# Reading an antibody interface with a PARP-type domain protein

The surface our antibody covers is a patch of helices and loops, rich in acidic side chains mixed with aromatic and aliphatic ones. It belongs to a PARP-type domain-containing protein from Bacteroidaceae. Nothing here is measured: every structure and every effect on binding is a prediction.

Target sequence: MPKEINRRKPIARKQHKCNFCGGIIEKGEKYDNATLEFDGTVYTWKSHLHCLNIASEIDDYDEEGISEDDFATWINEYVHDNHYDDEIDDICVEWQNKSIPELAKMIDKELHIELK

Starting antibody Fv: VH: EVQLVESGGGLVQPGGSLRLSCAASGLKSGLREMSWVRQAPGKGLEWVSVFRYMGKTYNADSVKGRFTISRDNSKNTLYLQMNSLRAEDTAVYYCARHLRLGSMGVWGQGTTVTVSS VL: DIQMTQSPSSLSASVGDRVTITCRASQSVGIFLNWYQQKPGKAPKLLIYAASKLHSGVPSRFSGSGSGTDFTLTISSLQPEDFAIYYCQEYNFKTNLSTFGPGTKVDIK

The two are predicted to dock like this:
């Protein structure tokens, strides 16, 4: 497991790449910025807050933690597990042709639907 | 149209074993997500076990360690291996195919398991 | 573990009545709540998924509402074929476990 050296939730002053979904963290967006250490290497891990929320739902990983590939795999498994349409023998039309960043937003929204 | 037919139920003594089968027809590919659900005489529905799309399996606490869900994709058949059977396992056992968000949209007719001395 | 309750446990109603059945979860299940109808000697049938979405082929007199812990199934005008037992079912996407409610019997008055 990577060691957490530092973690902050700043406002982005420029665009950044999310290390989970590969999508854009926009200027003005609050995001997670972690400084991690693994096997003697110190590095930064920047993520959308919604992608960090999703990553917290992902089960145990090896010493390296959750990669971009692991995240994408989990996203695709979630969609296939929860949004499959037997009539067309494919995932539901609303979920088709979406990028990993788009799917992450849709999943985070679905997991956090609030009462009205 | 997907259809499910359970078989393998019967009378068995406590401590015995039984394997249930669920044959699926009308599939385009694979069984995908399937569950076993049981109903004791005069009682409500109880979820028992699930086989998820990517091959992970999960069991209710009441059967954990005793029941094993599995499948044979070449035969489009889901199985429930039941070991160390108890009287409280007496029920009609249904297999069900999942749709969205954990819902079960296609059900078989059920097969009866009776665990009695 | 998530515990499910249903109210009432049984009711008697006449054809044409509006019937309301409630389901309560011991902790929030979001919208991961499904409703089923079961007639004697038959397998259950899915009515409502995702708290409020009508399954294909289910009559529009059935509707569902709620989120979190409190959910309602409504039959707007009860028909003779609606006398059955109704079950709610939660799905926990974190544990991959599921729990059915104890059921609500709807009988003819």
């Amino acid at each position: 497991m990577p060691k957490e050296i530092n973690r902050r939730k700043p406002i982005a002053r420029k665009q950044h790449k999310c290390n989970f979904c590969g999508g854009i963290i926009e200027k003005g967006e609050k995001y997670d910025n972690a400084t991690l250490e693994f096997d003697g290497t110190v590095y930064t891990w920047k993520s959308h807050l919604h992608c960090l929320n999703i990553a917290s739902e992902i089960d145990d990983y090896d010493e390296e933690g959750i990669s971009e590939d692991d995240f994408a795999t989990w996203i695709n498994e979630y969609v296939h597990d929860n949004h499959y349409d037997d009539e067309i023998d494919d995932i539901c039309v609303e979920w088709q042709n979406k990028s990993i960043p788009e799917l992450a937003k849709m999943i985070d929204k679905e997991l956090h639907i609030e009462l009205k | 149209e997907v259809q499910l037919v359970e078989s393998g139920g019967g009378l068995v003594q406590p401590g015995g074993s039984l394997r249930l089968s669920c044959a699926a027809s009308g599939l385009k590919s694979g069984l995908r997500e399937m569950s076993w659900v049981r109903q004791a005489p005069g009682k409500g529905l109880e979820w028992v076990s699930v086989f998820r799309y990517m091959g992970k399996t999960y069991n209710a606490d009441s059967v954990k360690g005793r029941f094993t869900i599995s499948r044979d994709n070449s035969k489009n058949t889901l199985y429930l291996q039941m070991n160390s059977l108890r009287a409280e396992d007496t029920a009609v056992y249904y297999c069900a195919r999942h749709l969205r968000l954990g819902s079960m949209g296609v059900w078989g007719q059920g097969t009866t398991v009776t665990v009695s001395s | 573990d998530i515990q499910m309750t249903q109210s009432p446990s049984s009711l008697s109603a006449s054809v044409g009545d509006r019937v309301t059945i409630t389901c309560r979860a011991s902790q929030s299940v979001g919208i991961f709540l499904n409703w089923y109808q079961q007639k004697p000697g038959k397998a259950p049938k899915l009515l409502i998924y995702a708290a409020s979405k009508l399954h294909s082929g289910v009559p529009s007199r059935f509707s569902g509402s709620g989120s979190g812990t409190d959910f309602t199934l409504t039959i707007s005008s009860l028909q003779p074929e609606d006398f059955a037992i109704y079950y709610c079912q939660e799905y926990n996407f974190k544990t991959n476990l599921s729990t059915f409610g104890p059921g609500t019997k709807v009988d003819i008055k």

HC and LC mark the antibody's heavy and light chains, each numbered sequentially, and residues without a prefix belong to the target. At the start, the HC loops lie along Glu77 to Cys92, while the LC meets Glu57, Leu111 and Ile113. Each trial mutates the running best and is compared with it.

## Trial 1

Problem: How would HC Y53I, HC M54L and LC F32G together change the predicted interaction?

Solution: They would weaken it. HC Tyr53 rests on His80, HC Met54 on Glu77 and LC Phe32 on Leu111, but the mutant cannot be placed reliably. Losing two aromatic rings may remove needed packing, though no single mutation can be blamed. We keep the starting design.

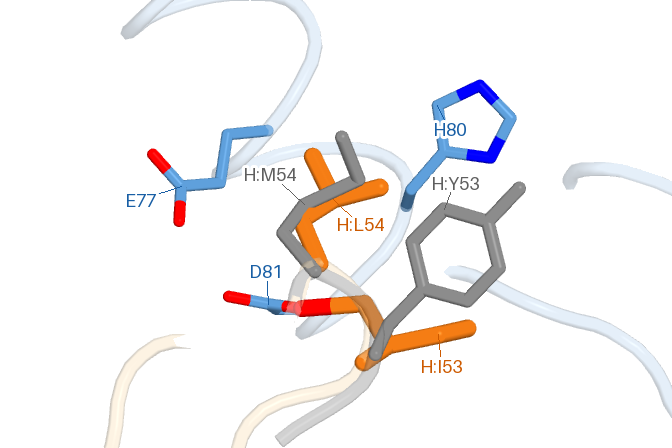
HC Y53I and M54L near Glu77, His80 and Asp81, with old side chains gray, new ones orange and target residues blue, as in all close-ups. Only one of the repeated predictions is pictured each time, with dashes for its possible hydrogen bonds; the text goes by what most predictions agree on, which may be fewer bonds.

## Trial 2

Problem: Should we expect HC R32Y to boost binding?

Solution: No, expect a decline. HC Arg32, in CDR-H1, hydrogen-bonds to the His80 backbone and lies against Tyr84. The tyrosine version has no dependable pose, so we leave it. A flexible, positive side chain plausibly suits this acidic neighbourhood better.

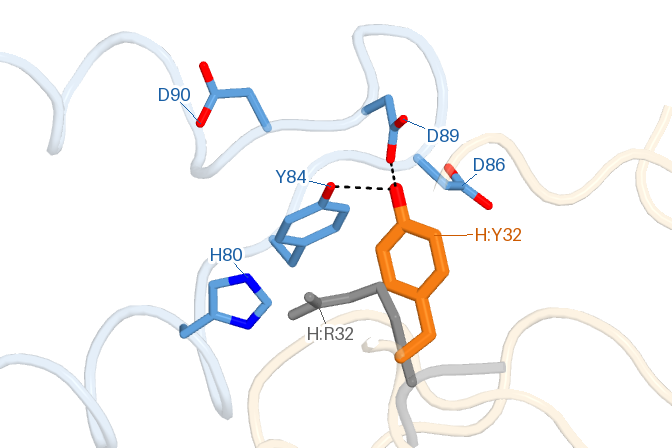
HC R32Y with His80, Tyr84, Asp86 and Asp89.

## Trial 3

Problem: Does HC L101I favour or disfavour binding in the model?

Solution: It disfavours predicted binding and is dropped. HC Leu101, in CDR-H3, makes a backbone-to-backbone hydrogen bond with Asn82 and packs against Asn82 and His83. With isoleucine, the binding geometry becomes uncertain. Branching right beside the backbone may make this close fit harder.

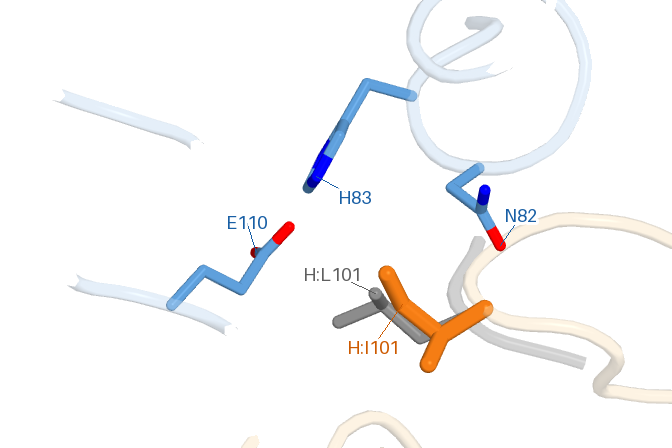
HC L101I with Asn82, His83 and Glu110.

## Trial 4

Problem: Does LC F93L cost us any predicted binding?

Solution: No, predicted binding holds. In CDR-L3, LC Phe93 contacts Glu57 and Leu111, whereas leucine contacts Tyr78, Asn82 and Leu111. HC Tyr53 also gains a backbone hydrogen bond to Asp81. This looks like an even trade, and the running best stands.

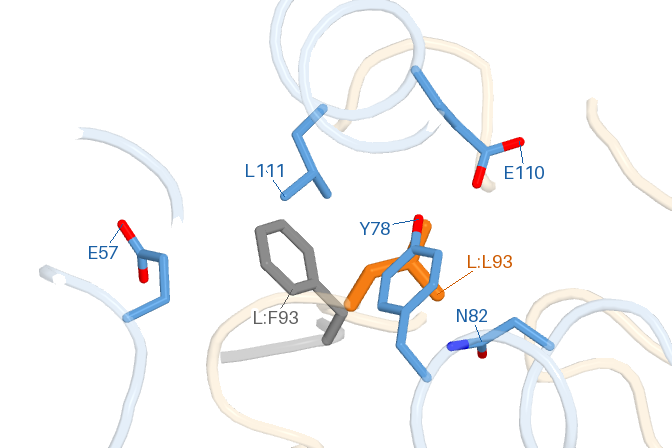
LC F93L with Glu57, Tyr78, Asn82 and Leu111.

## Trial 5

Problem: Does HC E33N weaken the modelled interaction?

Solution: No, it is predicted to tighten greatly. HC Glu33 presses against Asp81, putting like charges together. Asparagine keeps the contact without the charge, so relief of repulsion is the likely explanation. This becomes the running best.

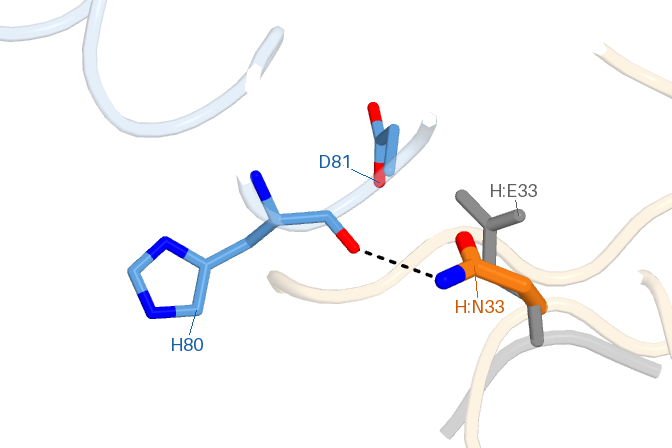
HC E33N with His80 and Asp81.

## Trial 6

Problem: Do HC N33L, HC L101P and LC G30S make the computed binder less effective?

Solution: Yes, far less effective by prediction, so we discard them. Beforehand, HC Asn33 meets Asp81, HC Leu101 bonds to Asn82 and LC Gly30 grazes Glu114. Afterwards, no trustworthy pose emerges. Leucine offers a carboxylate no polar partner and proline lacks a backbone NH; either could contribute.

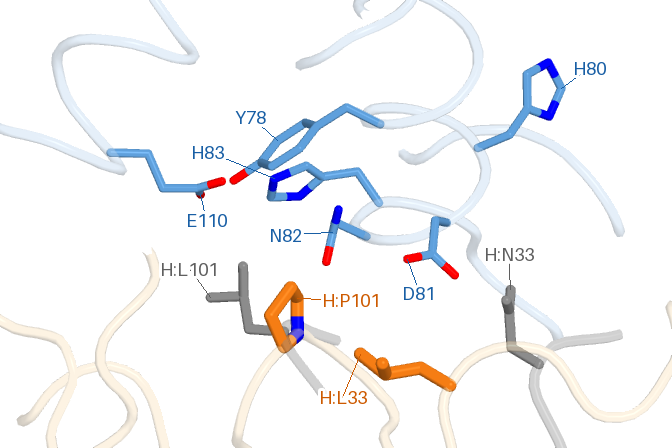
HC L101P and N33L with Asp81, Asn82, His83 and Glu110.

## Trial 7

Problem: How would HC K56R change the predicted interaction?

Solution: It likely wouldn't change it. Lysine and arginine at this CDR-H2 position both form a salt bridge with Glu77, so either positive group seems to serve. HC Lys56 stays.

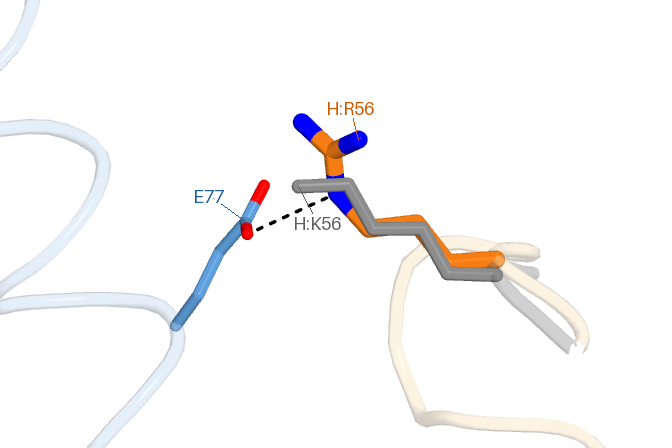
HC K56R with Glu77.

## Trial 8

Problem: Should we expect HC Y53N, HC R97Y and LC I31V to boost binding?

Solution: No, a decline is predicted, and none is kept. HC Tyr53 packs on His80 and makes a backbone hydrogen bond to Asp81, which asparagine only brushes. HC Tyr97 cannot reproduce arginine's salt bridge with Asp86. LC position 31 is marginal with either residue, so the HC losses are the likelier causes.

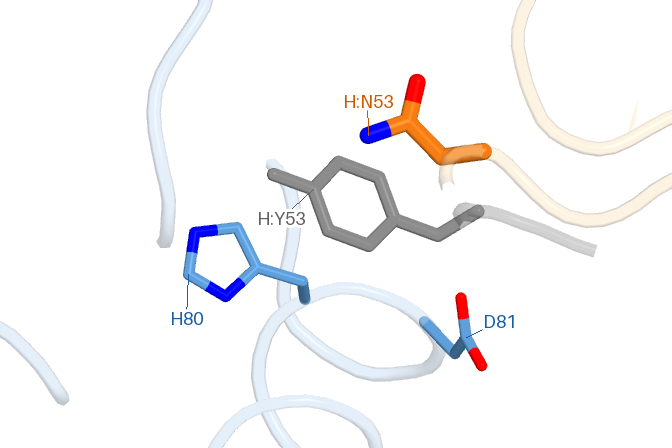
HC Y53N with His80 and Asp81.

## Trial 9

Problem: Do HC R52P and HC L99Y favour or disfavour modelled binding?

Solution: They disfavour it in the model and are set aside. HC Arg52 forms a salt bridge with Asp81, while proline scarcely reaches it. HC Leu99 skims Asp81 and Asn82, and tyrosine finds no lasting partner. The lost charge pair is the natural suspect, though it is not tested alone.

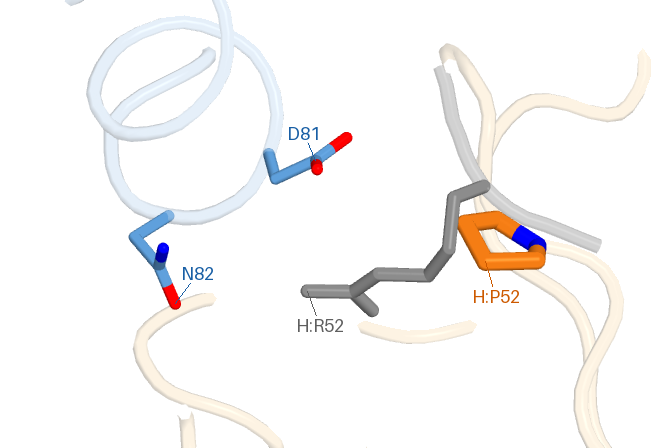
HC R52P with Asp81 and Asn82.

## Trial 10

Problem: Does HC R52K cost us any predicted binding?

Solution: No cost is predicted. Lysine preserves both the packing and the salt bridge with Asp81, suggesting that charge matters more here than arginine's shape. LC Ile31 and LC Ser67 pick up Leu115 without evident benefit. The running best is unchanged.

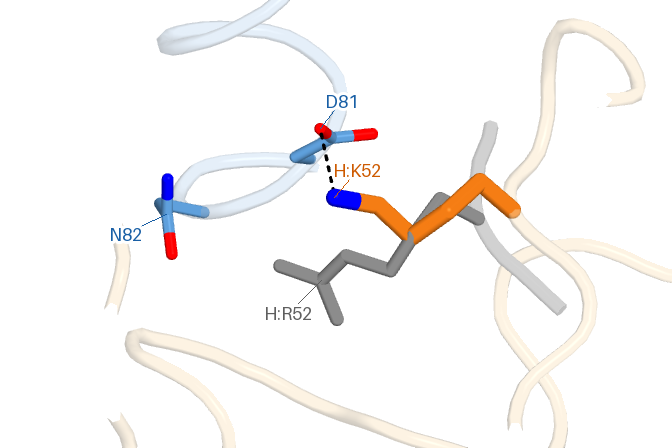
HC R52K with Asp81 and Asn82.

## Trial 11

Problem: Do HC L99F and HC G102P weaken the modelled interaction?

Solution: Yes, they are predicted to weaken it, so neither stays. HC Phe99 gives up leucine's faint contacts with Asp81 and Asn82, and HC Pro102, like glycine, only grazes Asn82. Farther off, LC Lys94 loses its salt bridge with Glu57. Perhaps a bulkier, stiffer CDR-H3 shifts how the antibody sits.

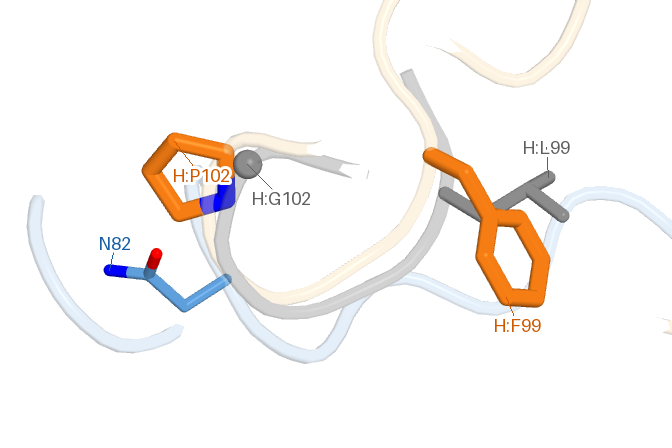
HC L99F and G102P with Asn82.

## Trial 12

Problem: Do HC G55D and HC G102Q make the computed binder less effective?

Solution: No, it is predicted to be more effective. HC position 55 has no stable target contact before or after. HC Gln102 turns a glancing touch into hydrogen bonds with Asn82 and the Asp81 backbone, and HC Tyr53 gains packing on Glu77. Glutamine's amide is the likelier contributor, but the mutations arrive together, and both enter the running best.

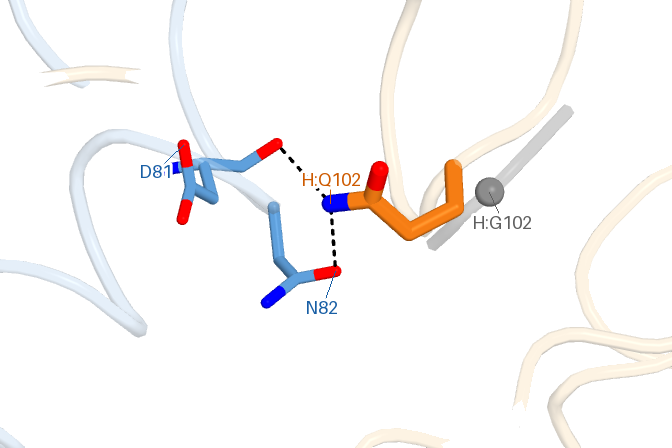
HC G102Q with Asp81 and Asn82.

## Trial 13

Problem: How would LC F93L change the predicted interaction in the present running best?

Solution: It would strengthen it, and we carry it forward. Leucine retains phenylalanine's contacts with Glu57 and Leu111 and adds Trp74 and Tyr78. LC Ile31 gains Glu110 and LC Lys94 bonds to the Ser56 backbone, although HC Gln102 loses its bond to Asp81. The same mutation is neutral in Trial 4, so the intervening HC changes may let leucine settle differently.

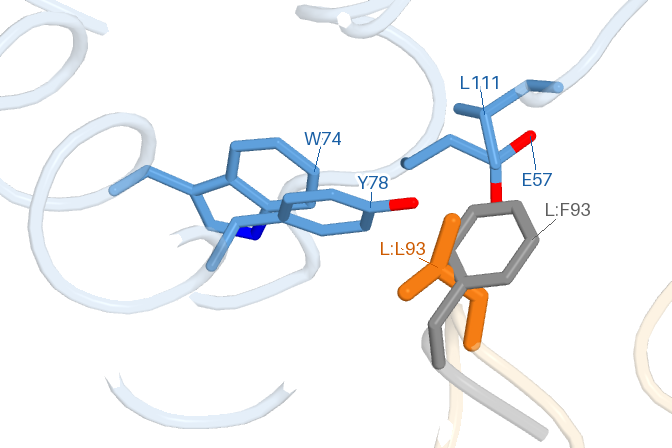
LC F93L with Glu57, Trp74, Tyr78 and Leu111.

## Trial 14

Problem: Should we expect HC R52K, HC R100E and LC G30Y to boost binding?

Solution: Yes, a boost is predicted, and all three join the running best. HC Lys52 keeps the Asp81 salt bridge. HC Glu100 makes only faint contacts, surrendering arginine's hydrogen bond to His83, packing on His83 and Cys92, and salt bridge with Glu94. LC Tyr30, where glycine offers nothing steady, hydrogen-bonds to Glu57 and packs on Glu57, Leu111 and Ile113.

Nearby LC contacts rearrange, with LC Leu93 leaving Leu111 and LC Ile31 taking it up, and HC Gln102 regains its Asp81 bond. The tyrosine plausibly outweighs the lost arginine, but neither change is isolated.

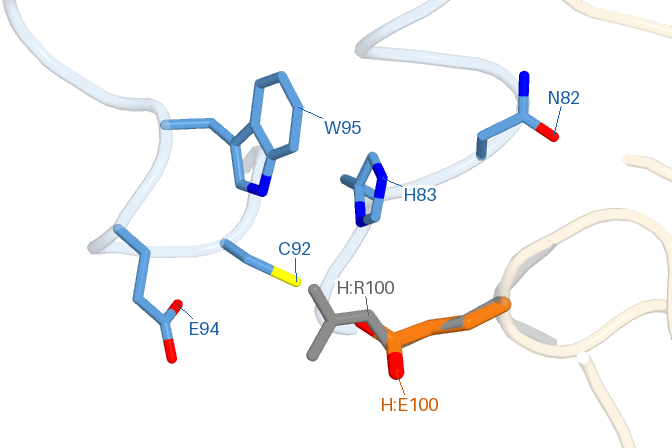
HC R100E with Asn82, His83, Cys92 and Glu94.

## Trial 15

Problem: Do HC R32A, HC L101I and LC F32Y favour or disfavour modelled binding?

Solution: They strongly disfavour it in the model and are rejected. HC Ala32 loses arginine's Tyr84 packing and Asp86 salt bridge, while its CDR-H1 neighbours shift toward Asp89. HC Ile101 loses its hold on Asn82 and His83, keeping only Glu110. LC Tyr32 adds a hydrogen bond to Tyr78 but leaves Asn82. The HC losses echo Trials 2 and 3, though we cannot apportion the blame.

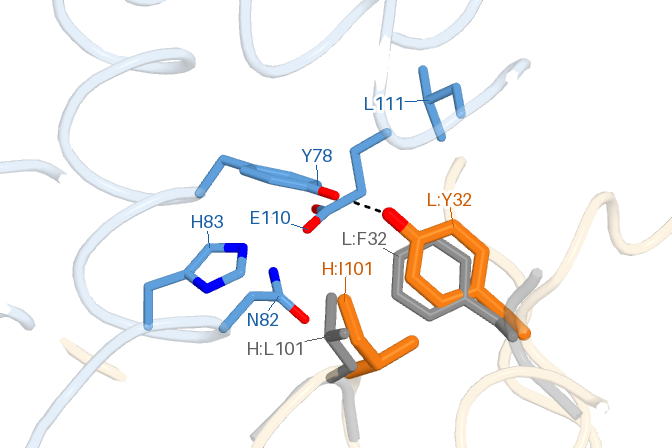
HC L101I and LC F32Y with Tyr78, Asn82, His83, Glu110 and Leu111.

## Trial 16

Problem: Does HC L101Y cost us any predicted binding?

Solution: No, predicted binding is about the same. Tyrosine keeps the backbone bond to Asn82 and the packing on His83 and Glu110. It adds a hydrogen bond to Glu110 but cedes Asn82 packing to HC Glu100. Like leucine, it is unbranched next to the backbone, which may explain the tolerance. HC Leu101 stays.

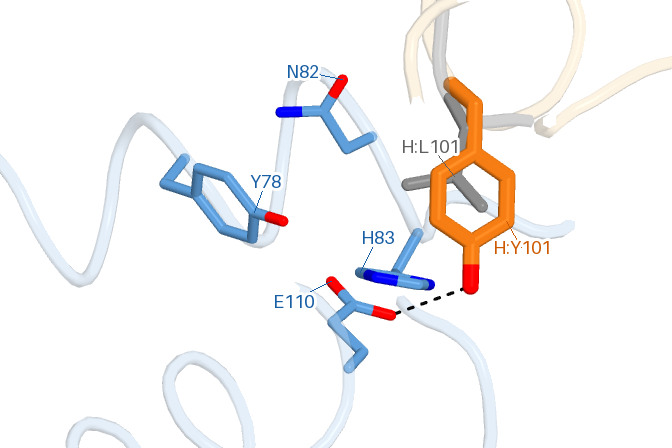
HC L101Y with Asn82, His83 and Glu110.

## Trial 17

Problem: Do HC L101I, LC L93G and LC K94L weaken the modelled interaction?

Solution: Yes, a weaker interaction is predicted, and we keep the running best. HC Ile101 retains the Asn82 backbone bond this time, but packs only on His83. LC Gly93 abandons Glu57, Trp74 and Tyr78. LC Leu94 covers those residues and Leu111, yet lacks lysine's bond to Ser56. HC Gln102 also loses its Asp81 bond. Refilling the patch apparently cannot offset the combined losses.

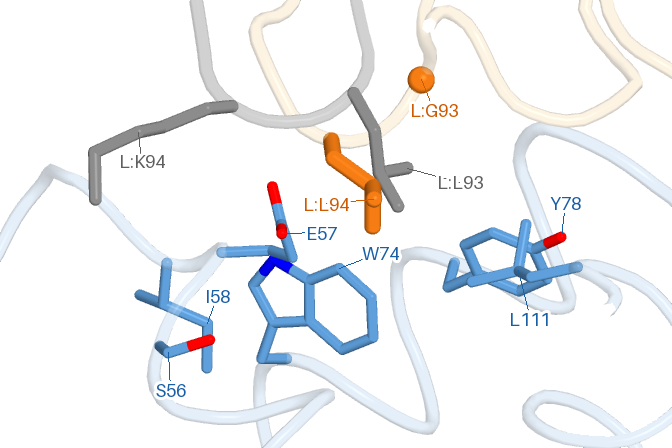
LC K94L and L93G with Ser56, Glu57, Trp74, Tyr78 and Leu111.

## What the target wants

The overall best comes from Trial 14 and carries HC E33N, R52K, G55D, R100E and G102Q with LC G30Y and F93L. Its interface is confidently modelled, and its predicted binding is far better than the starting design's.

Final antibody Fv: VH: EVQLVESGGGLVQPGGSLRLSCAASGLKSGLRNMSWVRQAPGKGLEWVSVFKYMDKTYNADSVKGRFTISRDNSKNTLYLQMNSLRAEDTAVYYCARHLELQSMGVWGQGTTVTVSS VL: DIQMTQSPSSLSASVGDRVTITCRASQSVYIFLNWYQQKPGKAPKLLIYAASKLHSGVPSRFSGSGSGTDFTLTISSLQPEDFAIYYCQEYNLKTNLSTFGPGTKVDIK

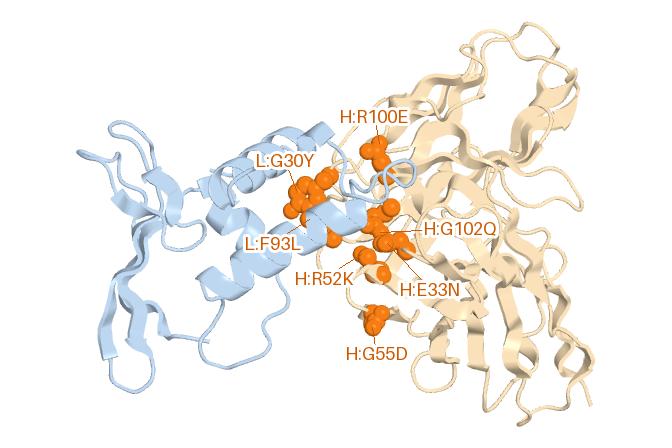
The final complex, with the target pale blue, the binder pale orange and side chains that differ from the start as orange spheres.

The predictions favour positive side chains facing the target's acids: arginines at HC 32 and 97 for Asp86, lysine or arginine at HC 52 for Asp81 and HC 56 for Glu77, and lysine at HC 28 for Glu87. Around Asp81 and Asn82, they favour neutral amides at HC 33 and 102, with leucine or tyrosine at HC 101 holding the backbone bond.

The modelled packing comes from HC Tyr53 on Glu77 and His80, and from LC Tyr30, LC Phe32 and LC Leu93 across Glu57, Trp74, Tyr78 and Leu111, with LC Lys94 bonding to Ser56. Several of these preferences rest on grouped mutations and remain tentative.

Above all, the predictions argue against a negative charge at HC 33 beside Asp81. They also discourage replacing HC Arg32 or putting isoleucine at HC 101 and, less certainly, introducing proline into these contact loops or shrinking the packing residues to glycine.